Client: How does a small protein grip a mostly helical site where aromatic and aliphatic side chains lie among polar and charged groups? My target is an antirestriction protein from Enterobacterales, and my design is an 80-residue minibinder.

Target: MNQTGHPLPADDACRELSALYVSVVPEHERQDFWRRHFGTVPPWLSPELTILSWFSRLYREYSGGYWHFYTLSNGGVFMAPDSQETYDLYCKSNGNRATLGAEAAGIAACLMTYSHLSFVTARGDMAEHYYRLRDYALRHPESRDILNLTD

Starting binder: MIEEILDKMKEEFDKVKDIYERKKVYKKYVDEIIEELEKEGVEIDEEIIRYVLAHKLGGVPFEDTSNRDIRLLKKLLKLN

This is the structural model for those sequences.
Amino acid sequence: MNQTGHPLPADDACRELSALYVSVVPEHERQDFWRRHFGTVPPWLSPELTILSWFSRLYREYSGGYWHFYTLSNGGVFMAPDSQETYDLYCKSNGNRATLGAEAAGIAACLMTYSHLSFVTARGDMAEHYYRLRDYALRHPESRDILNLTD
Amino acid sequence: MIEEILDKMKEEFDKVKDIYERKKVYKKYVDEIIEELEKEGVEIDEEIIRYVLAHKLGGVPFEDTSNRDIRLLKKLLKLN
């Protein structure tokens, strides 16, 4: 709550949601991304391959492609296909379906992966990755479908 | 005996949605599996046990089936 406390119609119309900025990881920083953000994961386990495995389970037609890596201003991270496609996703565990754009589809796969890895490592940093990304997912234009698919 | 642990774990895990609460359920059953393995004279690193259980619960294929302890644990837990 800011100093004035009384909202105006223009204030509501111009009010940004609490700022959560998304940044694409530059090409020259990609090689350090996994070590920087997933260094507590055992070296015999690949977070990147696990995310791709989850994505392939959600989208059985997946045949590869380039993914962008993203960082969030709250310390969260994710990756998503560099694609203009929409993805028809199906989650067997809850029976839900969603048609998502590439960013939202990547977020869904990452949420499932972070939840999964939170049990493997015993450390709480994967749970933090999950909830930080979930905060962004709640603000996403496709938030309802992301959460229905992953929940 | 170990099969019963897996069934109870799955049942209790599915009743809880919060990850931090699920981690407590998970820890409980990981400890039970460690105790059962110790009774059989088997010592496997906790991280390996956690890996196998997480993949079983999530239905995620195992990445490396050549690991001796992963293979032993899959046999003891009657996993594919």
């Amino acid at each position: 709550m800011n100093q004035t406390g009384h909202p105006l119609p223009a204030d509501d119309a111009c009010r940004e949601l609490s700022a959560l900025y998304v940044s694409v990881v530059p090409e020259h920083e990609r090689q350090d991304f996994w070590r920087r953000h997933f260094g507590t994961v055992p070296p015999w386990l690949s977070p990147e391959l696990t995310i791709l495995s989850w994505f392939s389970r959600l989208y059985r037609e997946y045949s590869g492609g380039y993914w962008h890596f993203y960082t969030l201003s709250n310390g969260g991270v994710f990756m998503a296909p560099d694609s203009q496609e929409t993805y028809d996703l199906y989650c067997k565990s809850n029976g839900n379906r969603a048609t998502l754009g590439a960013e939202a589809a990547g977020i869904a796969a990452c949420l499932m992966t972070y939840s999964h890895l939170s049990f493997v490592t015993a450390r709480g940093d994967m749970a933090e990755h999950y909830y930080r990304l979930r905060d962004y997912a709640l603000r996403h234009p496709e938030s309802r479908d992301i959460l229905n698919l992953t929940d | 005996m170990i099969e019963e642990i897996l069934d109870k774990m799955k049942e209790e895990f599915d009743k809880v949605k919060d990850i931090y609460e699920r981690k407590k359920v998970y820890k409980k059953y990981v400890d039970e599996i460690i105790e059962e393995l110790e009774k059989e004279g088997v010592e496997i690193d906790e991280e390996i046990i956690r890996y196998v259980l997480a993949h079983k619960l999530g239905g995620v294929p195992f990445e490396d089936t050549s690991n001796r302890d992963i293979r032993l644990l899959k046999k003891l837990l009657k996993l594919n």

Consultant: It has to cover the greasy surface without stranding polar groups away from water. All structures and binding changes here are computed predictions, unconfirmed by measurement.

Client: The first round combines F13V, E47D, R50M and A54S in the binder. Any binding penalty?

Consultant: Yes, a large predicted one, with no reliable bound arrangement. Originally, binder F13 in helix 1 rests on target F119, while binder R50 in helix 3 hydrogen-bonds to that residue's backbone. Binder E47 and A54 only graze the target. No single mutation can be blamed, and the start remains the reference, our best design so far.

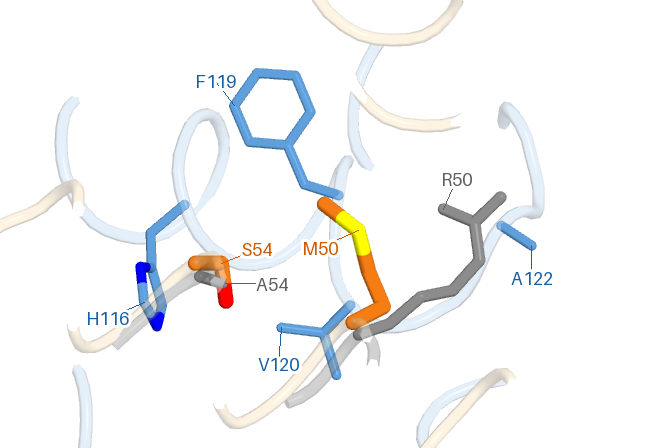
R50M and A54S laid onto the earlier pose near target H116, F119, V120 and A122, with old side chains gray, new ones orange and target residues blue. The close-ups each come from a single predicted structure, whose polar contacts are dashed; the description keeps to bonds found in a majority of the models.

Client: Does R50V alone reduce binding?

Consultant: Yes, predicted binding falls sharply. Arginine reaches the backbone of target F119 and lies against V120 and A122. Valine is short and its side chain cannot donate a hydrogen bond, which may explain why no convincing complex emerges.

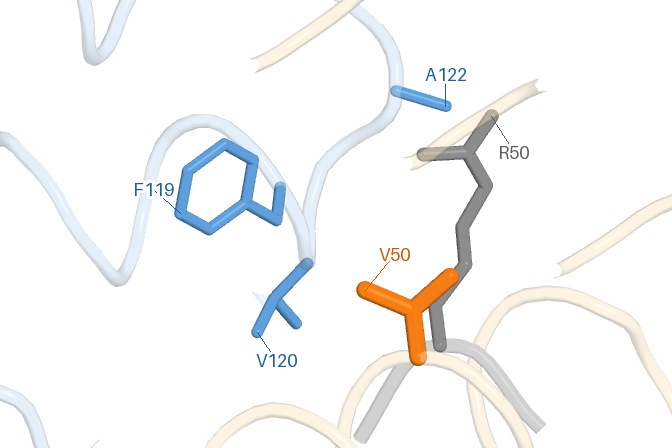
R50V beside target F119, V120 and A122.

Client: Which direction does binding move with Y26F, in helix 2?

Consultant: Strongly upward in the prediction, making this the reference. Either ring sits against target F119, and new packing appears between binder E47 and target W44, and binder P61 and target R57. Shedding the hydroxyl plausibly suits a nonpolar spot.

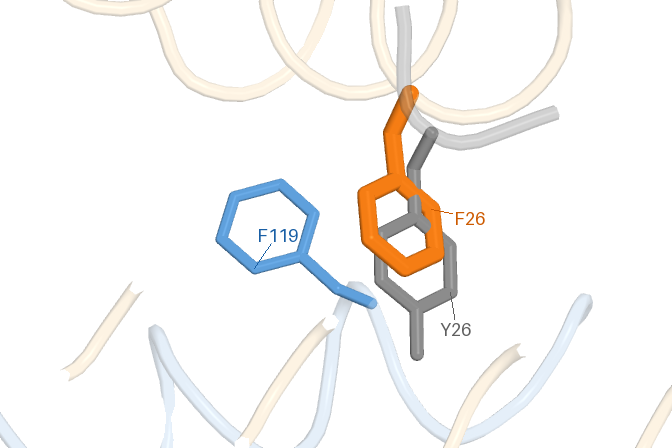
Y26F beside target F119.

Client: Any penalty from H55K, in helix 3?

Consultant: Yes, a heavy one is predicted. Histidine leans on target H116, whereas lysine hardly meets it, and binder V60 loses its contact there too. A flexible, charged chain seems a poor substitute for the ring.

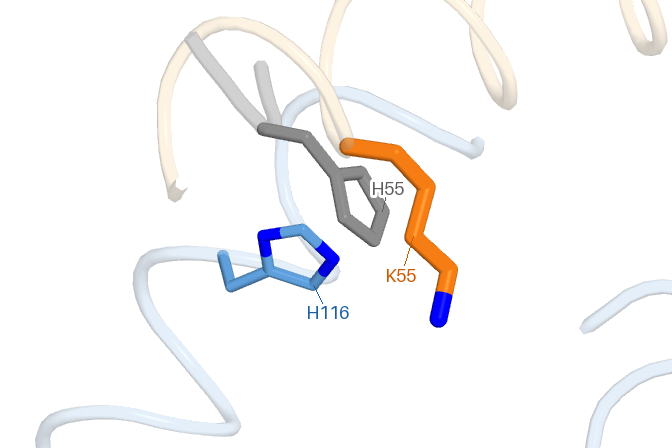
H55K beside target H116.

Client: Does H55M reduce binding?

Consultant: Yes, modelled binding drops, though less severely. Methionine also only brushes target H116, and binder E47 stops packing against target W44. Gains elsewhere, including a salt bridge from binder K17 to target D151, do not compensate. Both replacements suggest histidine's shape matters here.

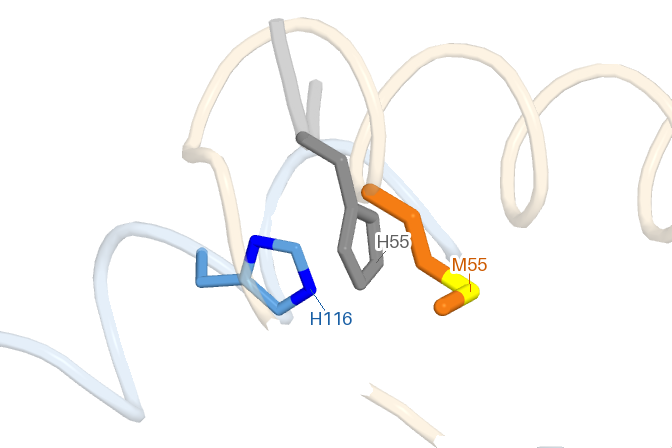
H55M beside target H116.

Client: Which way does binding go with E47F?

Consultant: Far downward, by prediction. This helix 3 glutamate packs against target W44 and hydrogen-bonds to it. Phenylalanine covers target P42 and W44 but forfeits the bond. The rigid ring may fit awkwardly, though the contacts alone do not explain so large a loss.

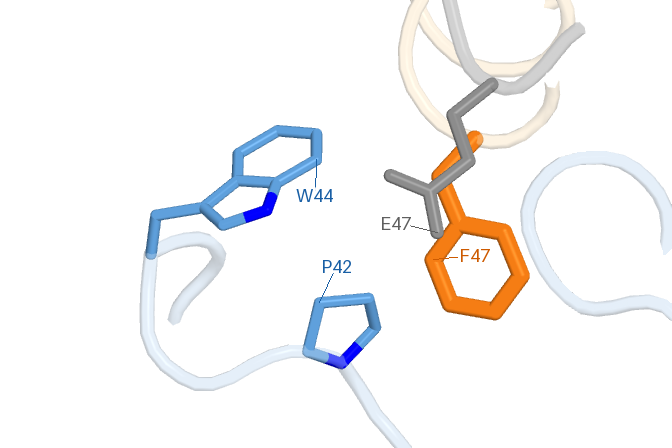
E47F beside target P42 and W44.

Client: Is there a cost to F26A?

Consultant: Yes, a steep predicted cost. The ring that rests on target F119 is gone, and the binder has no dependable placement. Alanine is probably too small to fill the space.

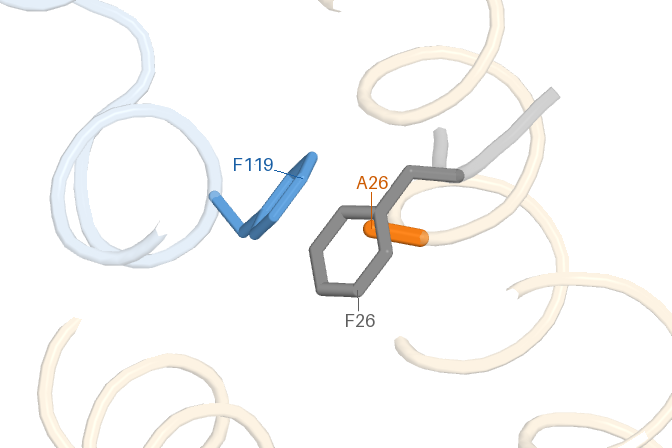
F26A beside target F119.

Client: Does K23Y, in helix 2, weaken binding?

Consultant: Yes, it is expected to. Tyrosine lies against target F119 and A122 but loses lysine's hydrogen bond to the target S118 backbone. Binder R50 also shifts its bond from target F119 to V120. A flexible, positive donor apparently serves better.

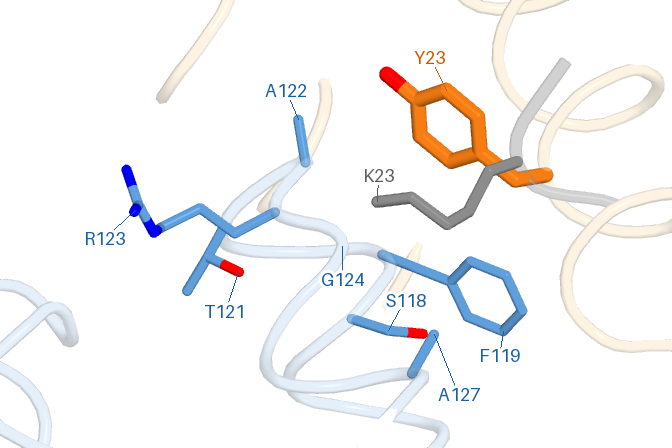
K23Y near target S118, F119 and A122.

Client: Where does I19L take binding?

Consultant: Upward in the prediction, and it becomes the reference. This helix 2 residue keeps its packing against target S115, A127, Y130 and Y131, plus its backbone hydrogen bond to Y131, and now reaches F119 as well. Moving the side chain's branch outward seems to improve the fit.

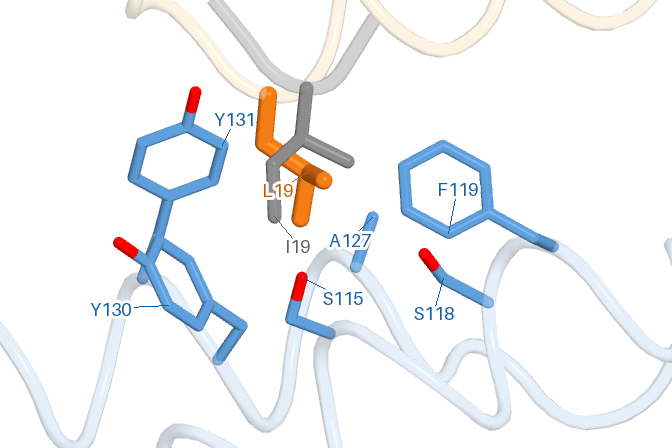
I19L among target S115, F119, A127, Y130 and Y131.

Client: Any penalty from F13L, F26E, R50M and P61R together?

Consultant: Yes, a severe computed one, leaving no trustworthy complex. Both replaced rings contact target F119, binder R50 bonds to its backbone, and the loop proline rests on target R57. Burying glutamate or bringing arginines together could hurt, but this round cannot separate the causes.

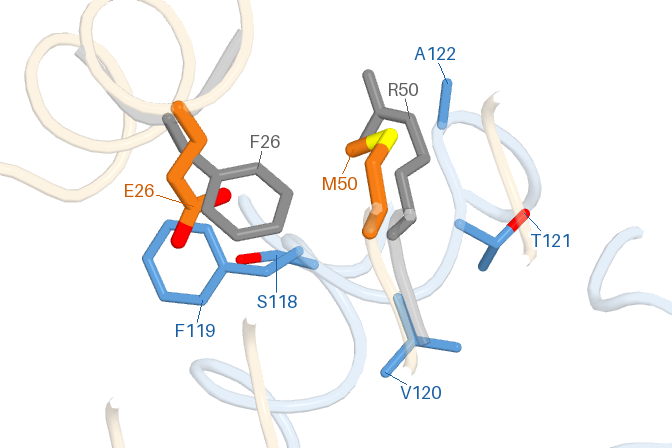
R50M and F26E laid onto the earlier pose near target F119, V120 and A122.

Client: Do Y20Q, F26D, E47G and R50W reduce binding?

Consultant: Yes, greatly, by prediction, and the binder's position becomes uncertain. In the reference, binder Y20 covers target A127 and Y131, and binder E47 forms a salt bridge with target R123. Removing these along with a ring and a donor at target F119 probably strips away too much.

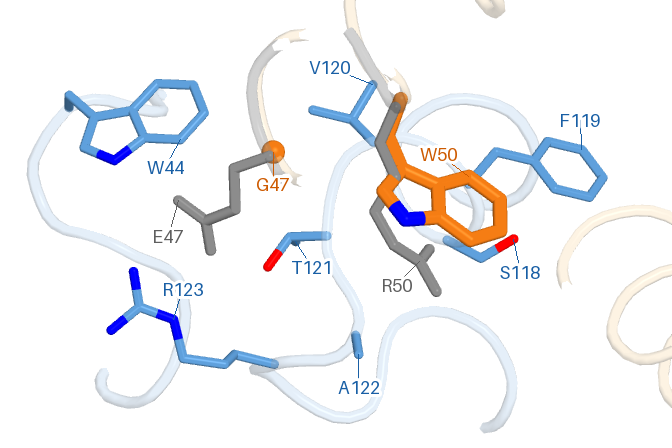
R50W and E47G laid onto the earlier pose near target W44, F119, V120 and R123.

Client: Which direction with L19N, G58N, G59T and V60Y?

Consultant: Predicted binding goes far down, with no credible docking. Binder position 19 turns polar in a largely hydrophobic patch. The binder's loop loses flexible glycines near target S93 and a valine against target W54 and H116. Any of these might contribute.

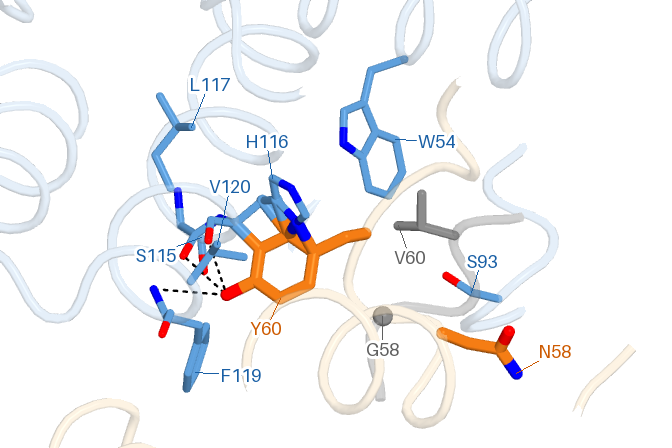
V60Y and G58N near target W54, S93 and H116.

Client: Any binding penalty from R50I?

Consultant: Yes, a large one is computed. Isoleucine still touches target V120, but the hydrogen bond to the F119 backbone disappears, and binder K23 leaves target A127. As with valine, hydrophobic bulk appears unable to replace arginine's reach and bonding.

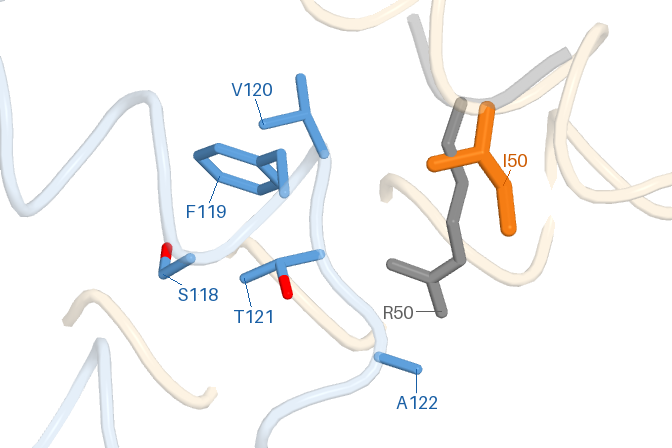
R50I beside target F119, V120 and A122.

Client: Does A54S by itself reduce binding?

Consultant: Yes, markedly, in the prediction. This helix 3 alanine now nestles against target F119 and V120. Serine merely skims H116 and V120, and binder H55 loses its packing against target H116. A hydroxyl is probably costly to bury here.

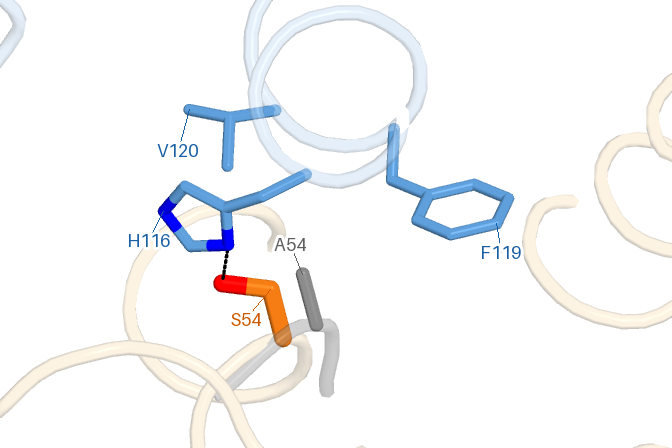
A54S beside target H116, F119 and V120.

Client: How does binding move with K23I, E47Y, R50G and A54I?

Consultant: Steeply downward, as modelled, with no settled placement. The side chains that bond to the target backbone at S118 and F119 both vanish, while bulk is added near target W44 and V120. The lost bonds are plausible causes, but nothing is isolated.

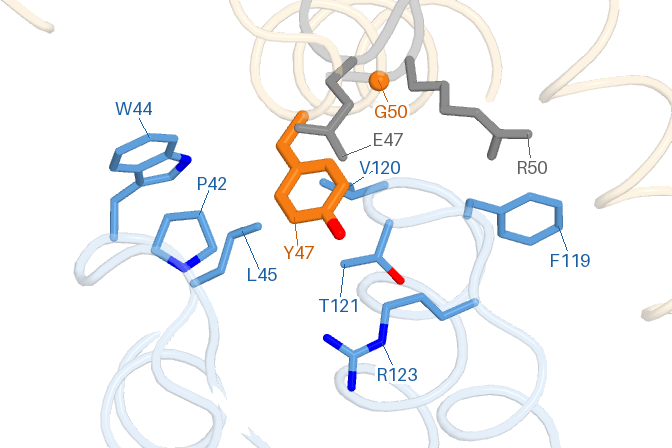
E47Y and R50G near target P42, W44, F119 and R123.

Client: Any penalty from K23R, E47I, A54M and R68K?

Consultant: None; it's a predicted bonus, and all four carry into the reference. Binder R23 preserves the bond to the target S118 backbone. Binder I47 gives up the salt bridge to target R123 but spreads over P42, W44 and V120. Binder M54 keeps target F119 and exchanges V120 for H116, while position 68, in helix 4, has no lasting contact either way.

Elsewhere, binder I48 and Y51 gain packing against target W44, while binder H55 and V60 let go of target H116. Better nonpolar coverage may explain the gain, but the credit belongs to the set.

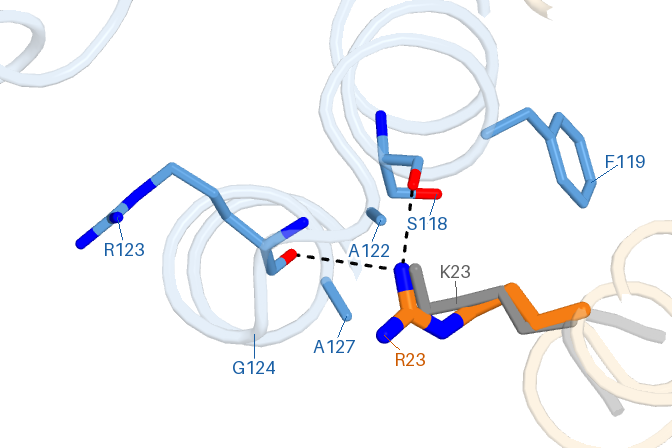
K23R near target S118, F119 and A127.

Client: Does K8E reduce binding?

Consultant: No, predicted binding holds about level. Neither side chain at this helix 1 position steadily engages the target, which probably explains why reversing the charge matters little. The reference keeps K8.

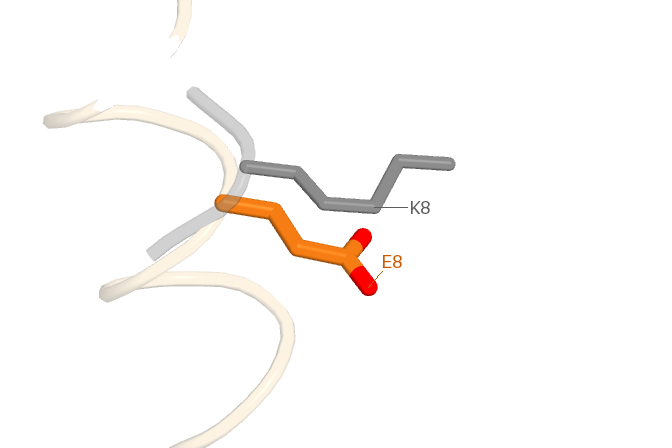
K8E, with no target residue close enough to draw.

Client: Which design is best overall?

Consultant: The one carrying I19L, K23R, Y26F, E47I, A54M and R68K. It is predicted to bind far better than the start, with a confidently modelled interface.

Final binder: MIEEILDKMKEEFDKVKDLYERRKVFKKYVDEIIEELEKEGVEIDEIIIRYVLMHKLGGVPFEDTSNKDIRLLKKLLKLN

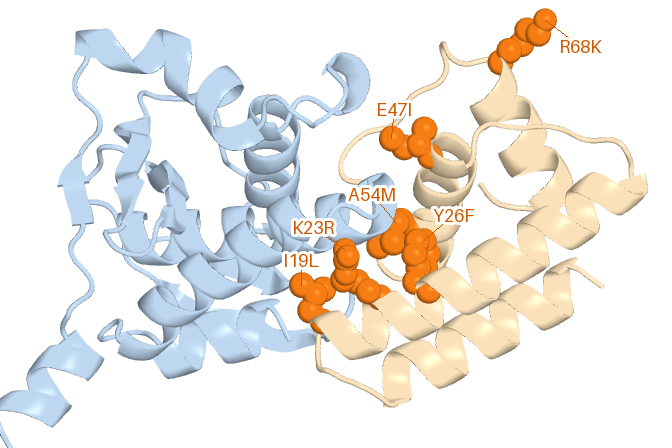
The final complex, with the target pale blue, the binder pale orange and side chains that differ from the start as orange spheres.

Client: So what does this target want from a binder?

Consultant: The predictions favor surrounding target F119 with nonpolar side chains: binder F13, leucine at 19, and phenylalanine rather than tyrosine at 26. They also favor long, positive donors that reach the target backbone, namely arginine at binder 50 and lysine or arginine at 23. Binder I47, I48 and Y51 cover the patch around target W44, and binder M54 spans target H116 and F119, although I47 and M54 are supported only within a combination. The binder's loop adds a backbone bond from G58 to target R57, with its P61 and F62 against target T50.

On the binder, the predictions argue against valine or isoleucine at 50, alanine at 26, serine at 54, tyrosine at 23, phenylalanine at 47, and lysine or methionine in place of H55.